Target, a serine/threonine-protein kinase from Streptomyces abyssomicinicus: MWDLTPSDPRTVGPYRTRAVLGEGGMGRVLLATDPTGGLVAVKLVRDTFAAYDDTFRQRLHREAVAARRIHSPHTARVVDADADAGIPWLAYEFHHGPTLHRALTATTALPPDTVLHLAAGLATALHDIHTANFIHRDLSTANVLLTDTGPVVIDFGIARPTRPTTG

Starting design, an 85-residue minibinder: MSFSLLNLILGLLIRSGGFSPEQIEEAKEILISVLREFLEEFSEEYGEDDEKFNEFSFYFNTNPDDFSLDDLYDFFNKLEDFFYD

Folding the sequences together gives this model.
Amino acid sequence: MWDLTPSDPRTVGPYRTRAVLGEGGMGRVLLATDPTGGLVAVKLVRDTFAAYDDTFRQRLHREAVAARRIHSPHTARVVDADADAGIPWLAYEFHHGPTLHRALTATTALPPDTVLHLAAGLATALHDIHTANFIHRDLSTANVLLTDTGPVVIDFGIARPTRPTTG
Amino acid sequence: MSFSLLNLILGLLIRSGGFSPEQIEEAKEILISVLREFLEEFSEEYGEDDEKFNEFSFYFNTNPDDFSLDDLYDFFNKLEDFFYD
Repeated sequence: MWDLTPSDPRTVGPYRTRAVLGEGGMGRVLLATDPTGGLVAVKLVRDTFAAYDDTFRQRLHREAVAARRIHSPHTARVVDADADAGIPWLAYEFHHGPTLHRALTATTALPPDTVLHLAAGLATALHDIHTANFIHRDLSTANVLLTDTGPVVIDFGIARPTRPTTG
Repeated sequence: MSFSLLNLILGLLIRSGGFSPEQIEEAKEILISVLREFLEEFSEEYGEDDEKFNEFSFYFNTNPDDFSLDDLYDFFNKLEDFFYD
């Protein structure tokens, strides 16, 4: 987590931005506060190769609506979204903790009990996502937070391939 | 079909070593639950008794107590070949 840059927005929808949580190829994530002072994670959905056309925005809207139906102790619930904004965005419940990617790069091995707790929590998330009829895509260790209550999946992807051709 | 989270779970379990007998049983239960999610999604997408579905039916219909850890590694390798070949 680091300070906002001059190019980072000071507000996104009703949320006031506070800091940068991370940046990936498909977006930049900001820590923000809602009007009551509650914390959210806001993902700015950036695509350097494409205009935000109606097809992309409709897909993002549909995925945000579907993701709001997921109820799991192991997913970060989507609490708001605006696919029609200049830079489309989603807001998630904020969860404290490093990514699984960061934890794996910081150590050569995770303890067996830790691996089992992570795997069990992620299996619960998988079940809850599938129960909500949501299709998750392109998840990696960067999309899992290690929190006090176990793993939390924080990103459900925007694109949805139906099946890998080389799978 | 949504395989990213499934592959993440399998990778974590396969990467780990040094499980006690109790932990091996826990890992098997987790893998079986993941297997069932995969088979349900697979059957919904293809919607029939596809030859591809039959390649995995052994794992769906096997009593969890009968799986060895080698059986679970074989499942992971078969799954990787199926999705990444």

The site is a largely hydrophobic helical surface (L116, A119, L122, A123, L126), leading past H127 and H130 to a loop that includes H136 through T141. The binder meets it mainly with helices 1 and 2. Below, residues numbered 100 or higher belong to the target, and lower ones to the binder. All structures and outcomes are computed predictions, unverified by measurement. Each step edits the template, the best design so far.

Step 1. Binding after S4->M/Q23->W/V34->Y is predicted to be far worse than the template's. No reliable pose emerges. In the template, S4 hydrogen-bonds to the backbone of D138 and L139, Q23 hydrogen-bonds to D113, and V34 rests on L126. Lost polar anchors or added bulk could be responsible.

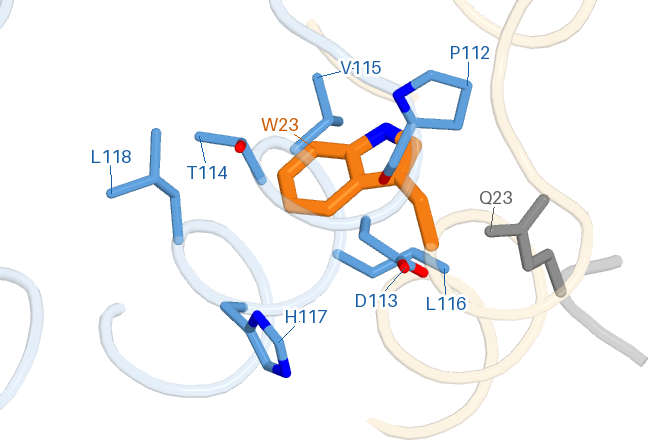
Q23->W overlaid on the template's pose near target D113 and L116, with the old side chain gray, the new one orange and target residues blue. Each close-up shows one of several predicted models, with close polar atoms joined by dashes; the text follows the consensus of the predictions, so the two can differ.

Step 2. For L5->N/E41->H/Y46->D, the computed call is strongly unfavorable. The model cannot place this variant with confidence. L5 lies against L122, A125 and L126 in the template, a greasy patch that probably suits an amide poorly. The edits also replace E41, a hydrogen-bond partner of H130, and Y46, which has no steady contact.

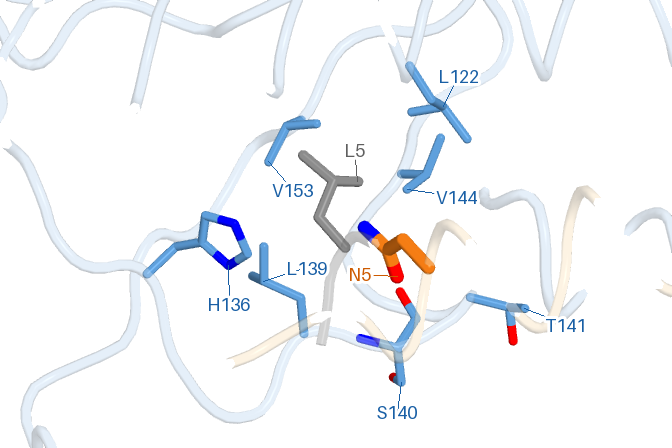
L5->N overlaid on the template's pose, near target L122, L139 and V153.

Step 3. Given S4->D/E37->T/E44->R, the model expects improved binding. D4 keeps the backbone hydrogen bonds to D138 and L139, despite the nearby negative charge of D138. T37 gives up hydrogen bonds to H127 and H130 but lies against both. Position 44, previously uninvolved, now reaches N133 and the H130 backbone with arginine's hydrogen-bond donors, a plausible source of the gain. This variant becomes the template.

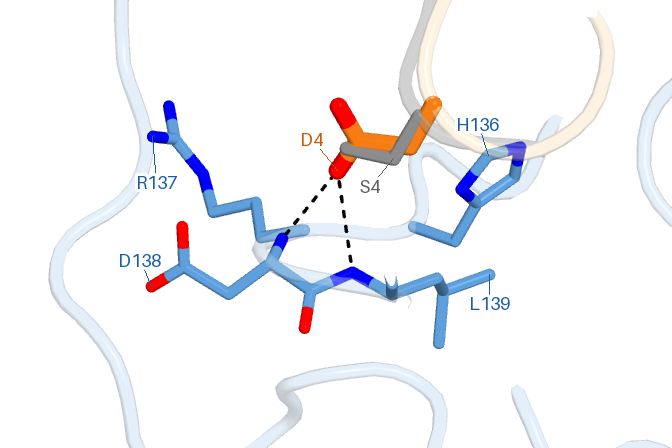
S4->D beside target H136, R137, D138 and L139.

Step 4. L5->W/L13->F/G18->L/Q23->E is predicted to reduce affinity sharply. With no dependable pose, the causes are guesses. Tryptophan may not fit where L5 meets L122 and L126, and E23 would put a negative charge beside its former partner D113. The L13 contact with A119 and the marginal G18 contact with P112 are altered too.

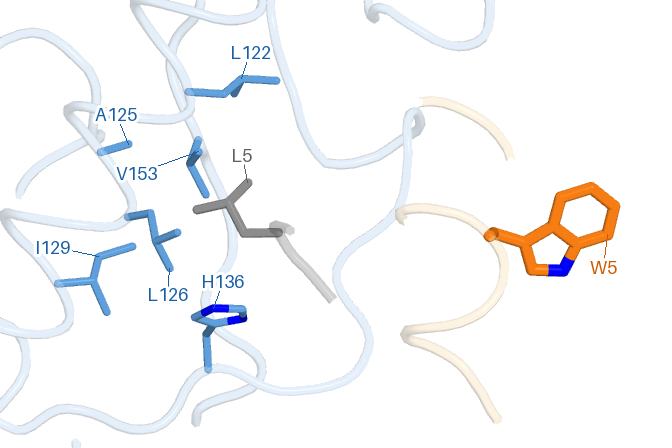
L5->W overlaid on the template's pose, among target L122, A125, L126 and I129.

Step 5. The L8->A/F19->Y/E26->R variant is predicted to bind far less tightly than the template. Its placement is uncertain. Alanine probably cannot cover S140 and T141 as L8 does, and tyrosine adds a hydroxyl where F19 meets nonpolar P112 and L116. Any relief from removing the E26 charge near D113 is not enough.

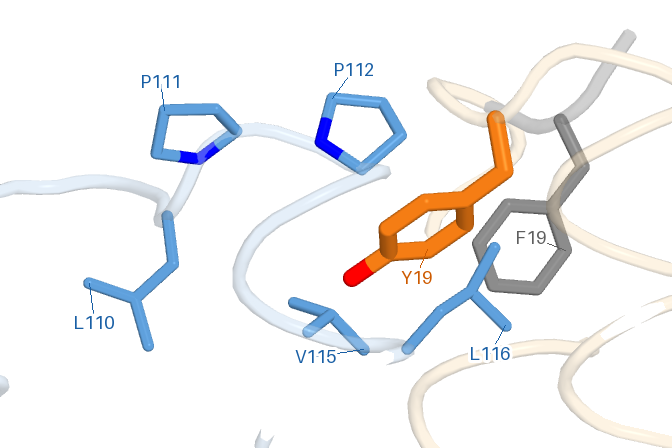
F19->Y overlaid on the template's pose, near target P112, V115 and L116.

Step 6. For M1->S/S2->M/S33->R, predicted binding strength grows. All three positions previously only grazed the target. Now the backbone of S1 hydrogen-bonds with H136, M2 leans on L126, and R33 hydrogen-bonds to T124. D4 also meets H136, while L5 leaves L122. The credit cannot be divided, and all three edits enter the template.

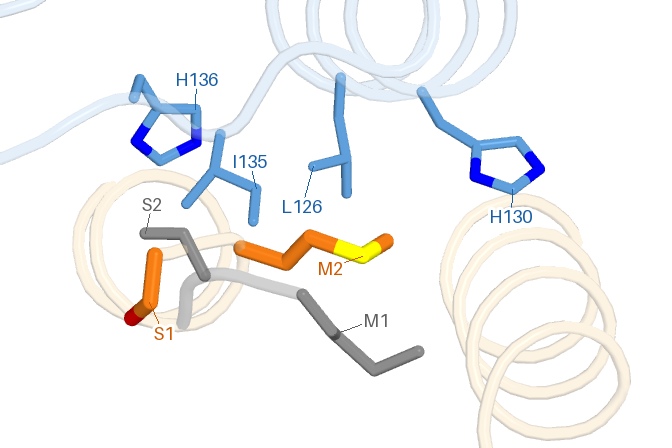
M1->S and S2->M near target L126, H130, I135 and H136.

Step 7. Modelled binding after D4->V/L8->N/R44->E is far worse than the template's. No convincing pose is found. Valine lacks the oxygens D4 offers the loop backbone, asparagine makes the contact with S140 and T141 polar, and glutamate cannot donate the hydrogen bonds R44 makes at H130 and N133.

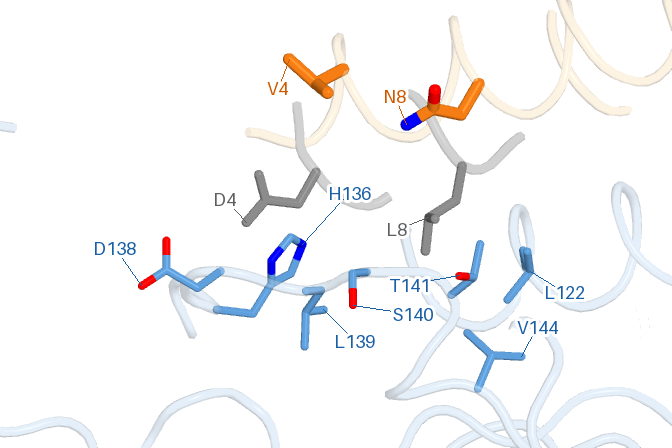
D4->V and L8->N overlaid on the template's pose, beside target D138, L139, S140 and T141.

Step 8. The prediction for D4->L/L13->F/I30->F/E40->L is strongly unfavorable. The pose is again unresolved. Position 4 loses its hydrogen-bonding side chain, and E40, which touches H130, becomes nonpolar. Rings replace L13 against A119 and I30 against L116, A119 and A120, possibly crowding that surface.

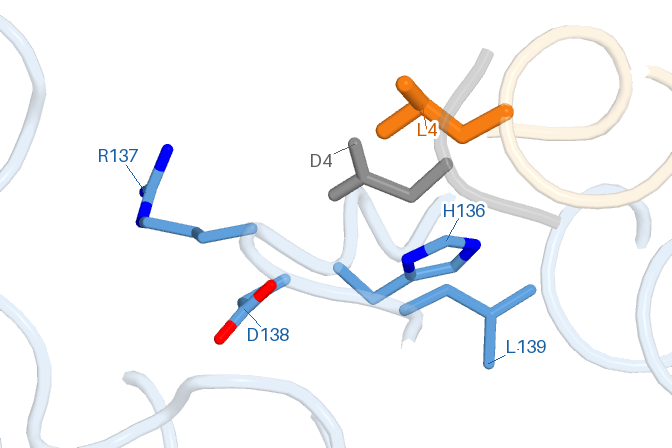
D4->L with target H136, R137, D138 and L139.

Step 9. Given S1->G/E41->V/R44->E, the model expects greatly diminished binding. G1 loses the hydrogen bonds with H136, and D4, though unedited, loses its own to D138 and L139. V41 still touches H130 without bonding to it, and E44 only brushes it. The polar attachments at both the loop and H130 weaken together, which likely explains the drop.

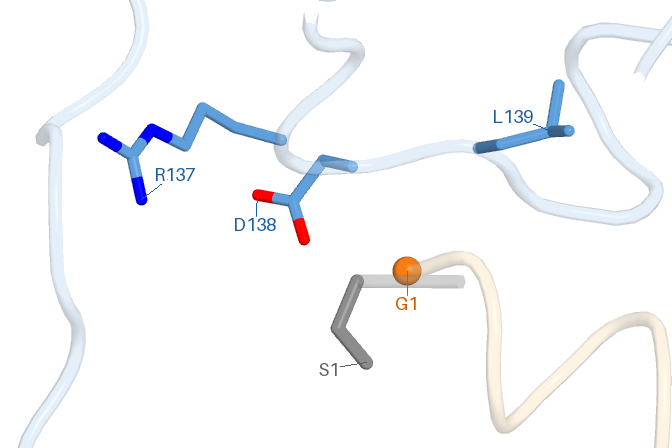
S1->G near target R137, D138 and L139, with the template overlaid on the new pose.

Step 10. L8->I/S16->V/I32->R/L79->M is predicted to enhance affinity. I8 covers S140 and T141 as leucine did. V16 keeps V115 and adds P112, so a small hydrophobe seems to suit this nonpolar edge. R32 and M79 make no steady target contact, though indirect effects are possible. M2 and L12 slip off L126 and L118, respectively. All four edits join the template.

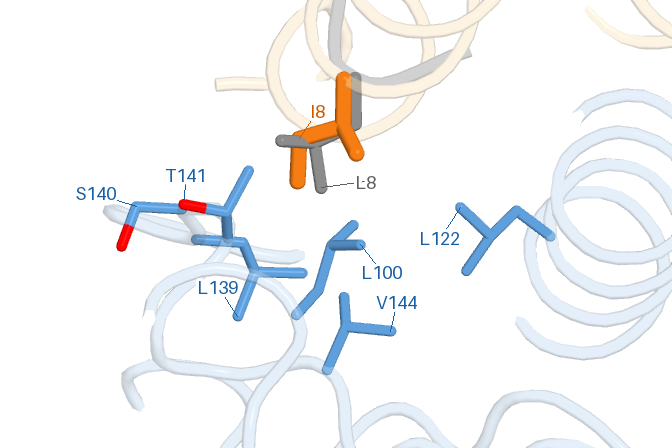
L8->I near target L139, S140 and T141.

Step 11. The D4->F/A27->I/T37->Y variant is expected to bind much less tightly than the template. The model settles on no trustworthy pose. Phenylalanine cannot make the hydrogen bonds of D4. Extra bulk may also clash where A27 skims L116 and where T37 meets L126 and H130.

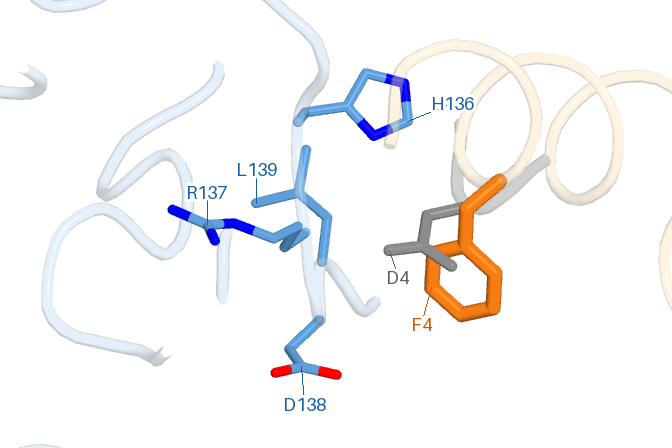
D4->F overlaid on the template's pose, beside target H136, D138 and L139.

Step 12. For F3->Y/D4->E/V16->A/D85->S, predicted binding strength shrinks. E4 keeps the charge and still touches L139 but loses the backbone hydrogen bonds, suggesting that length matters here. A16 retains V115 and loses P112. Neither Y3 nor S85 steadily touches the target, and regained contacts at L118, L122 and L126 do not compensate.

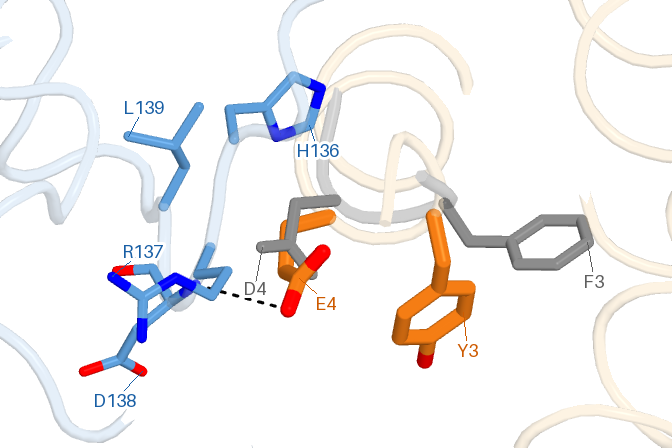
D4->E and F3->Y near target H136, D138 and L139.

Step 13. Predicted binding after G18->D/L35->N/F58->S is worse than the template's. The contacts do not explain it: D18 only grazes P112, as glycine did, and positions 35 and 58 stay off the target. Losing two hydrophobes and a loop glycine may unsettle the binder's own fold.

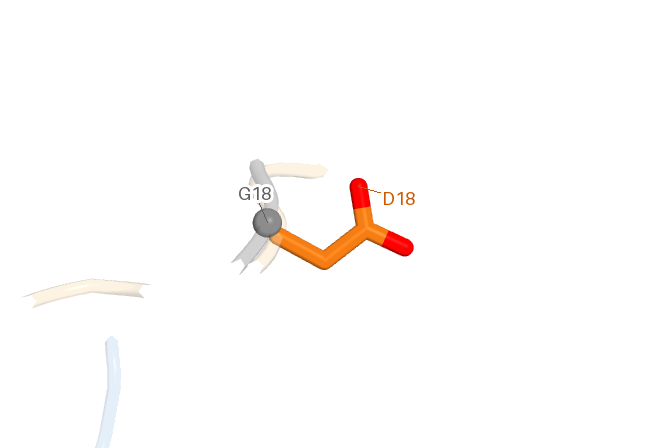
G18->D, with no target residue close enough to be drawn.

Step 14. For S1->Q/G18->L/Y84->S, the computed call is unfavorable. Q1 keeps the backbone hydrogen bonds with H136, L18 stays marginal at P112, and S84 makes no steady contact. L5 trades L139 for A125 and V153, and F38 leaves L126. No clear cause emerges, although the loop glycine is again replaced.

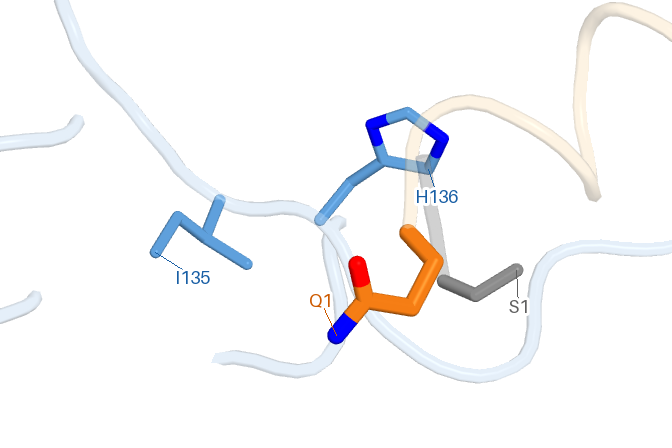
S1->Q beside target I135 and H136.

Step 15. Given L13->F/E41->Q/F83->Y, the model expects essentially unaltered binding. F13 extends from A119 to V115 and L116, and R15 gains hydrogen bonds to the backbone of L104 and T107. Q41 loses the hydrogen bond to H130, while Y83 stays off the target. Gains and losses may cancel, and F13 alone seems unlikely to explain steps 4 and 8. The template is kept.

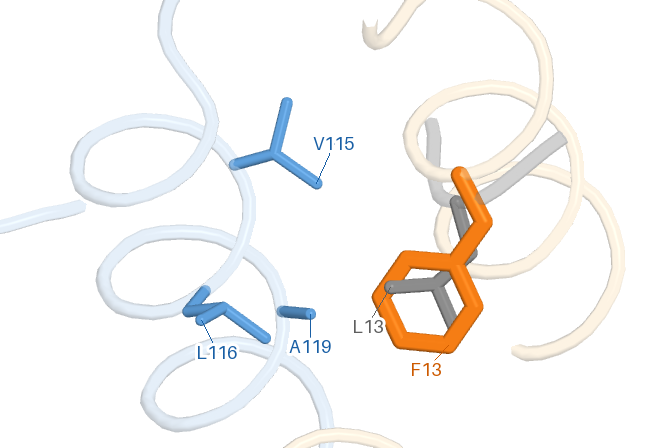
L13->F against target V115, L116 and A119.

The best design is that of step 10, which also carries the edits of steps 3 and 6. It has a confidently modelled interface and is predicted to bind far better than the starting design: SMFDLLNIILGLLIRVGGFSPEQIEEAKEILRRVLRTFLEEFSREYGEDDEKFNEFSFYFNTNPDDFSLDDLYDFFNKMEDFFYD

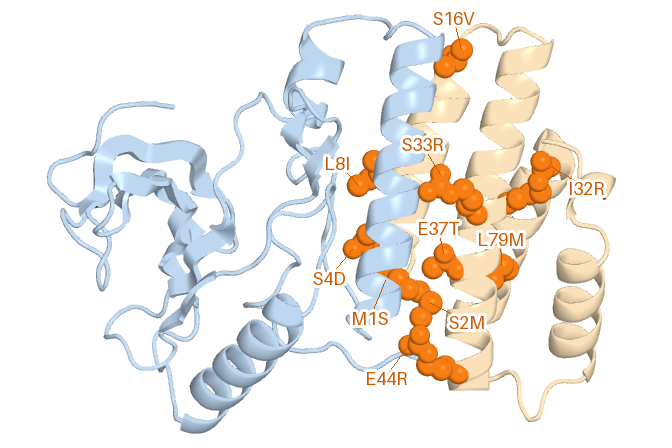
The final complex, with the target pale blue, the binder pale orange and side chains that differ from the start as orange spheres.

The predictions favor a hydrophobic center with polar anchors around it, though edits always come in groups, so each preference is an inference. Aliphatic L5, I8, I9, L13, I30 and V34 form the center, with V16 and F19 covering P112. Leucine or isoleucine suits position 8, and position 13 can accept phenylalanine. The target loop favors a short hydrogen-bonding side chain at position 4, aspartate or serine, beside an N-terminal backbone that pairs with H136. Around the rim, the favored partners are Q23 for D113, R33 for T124, E40 and E41 for H130, and R44 for H130 and N133.

The predictions argue against hydrophobes or glutamate at position 4, asparagine or tryptophan at 5, alanine or asparagine at 8, and glutamate at 44. More tentatively, they favor keeping G18 and hydrophobes such as L35 and F58, which may support the binder's shape.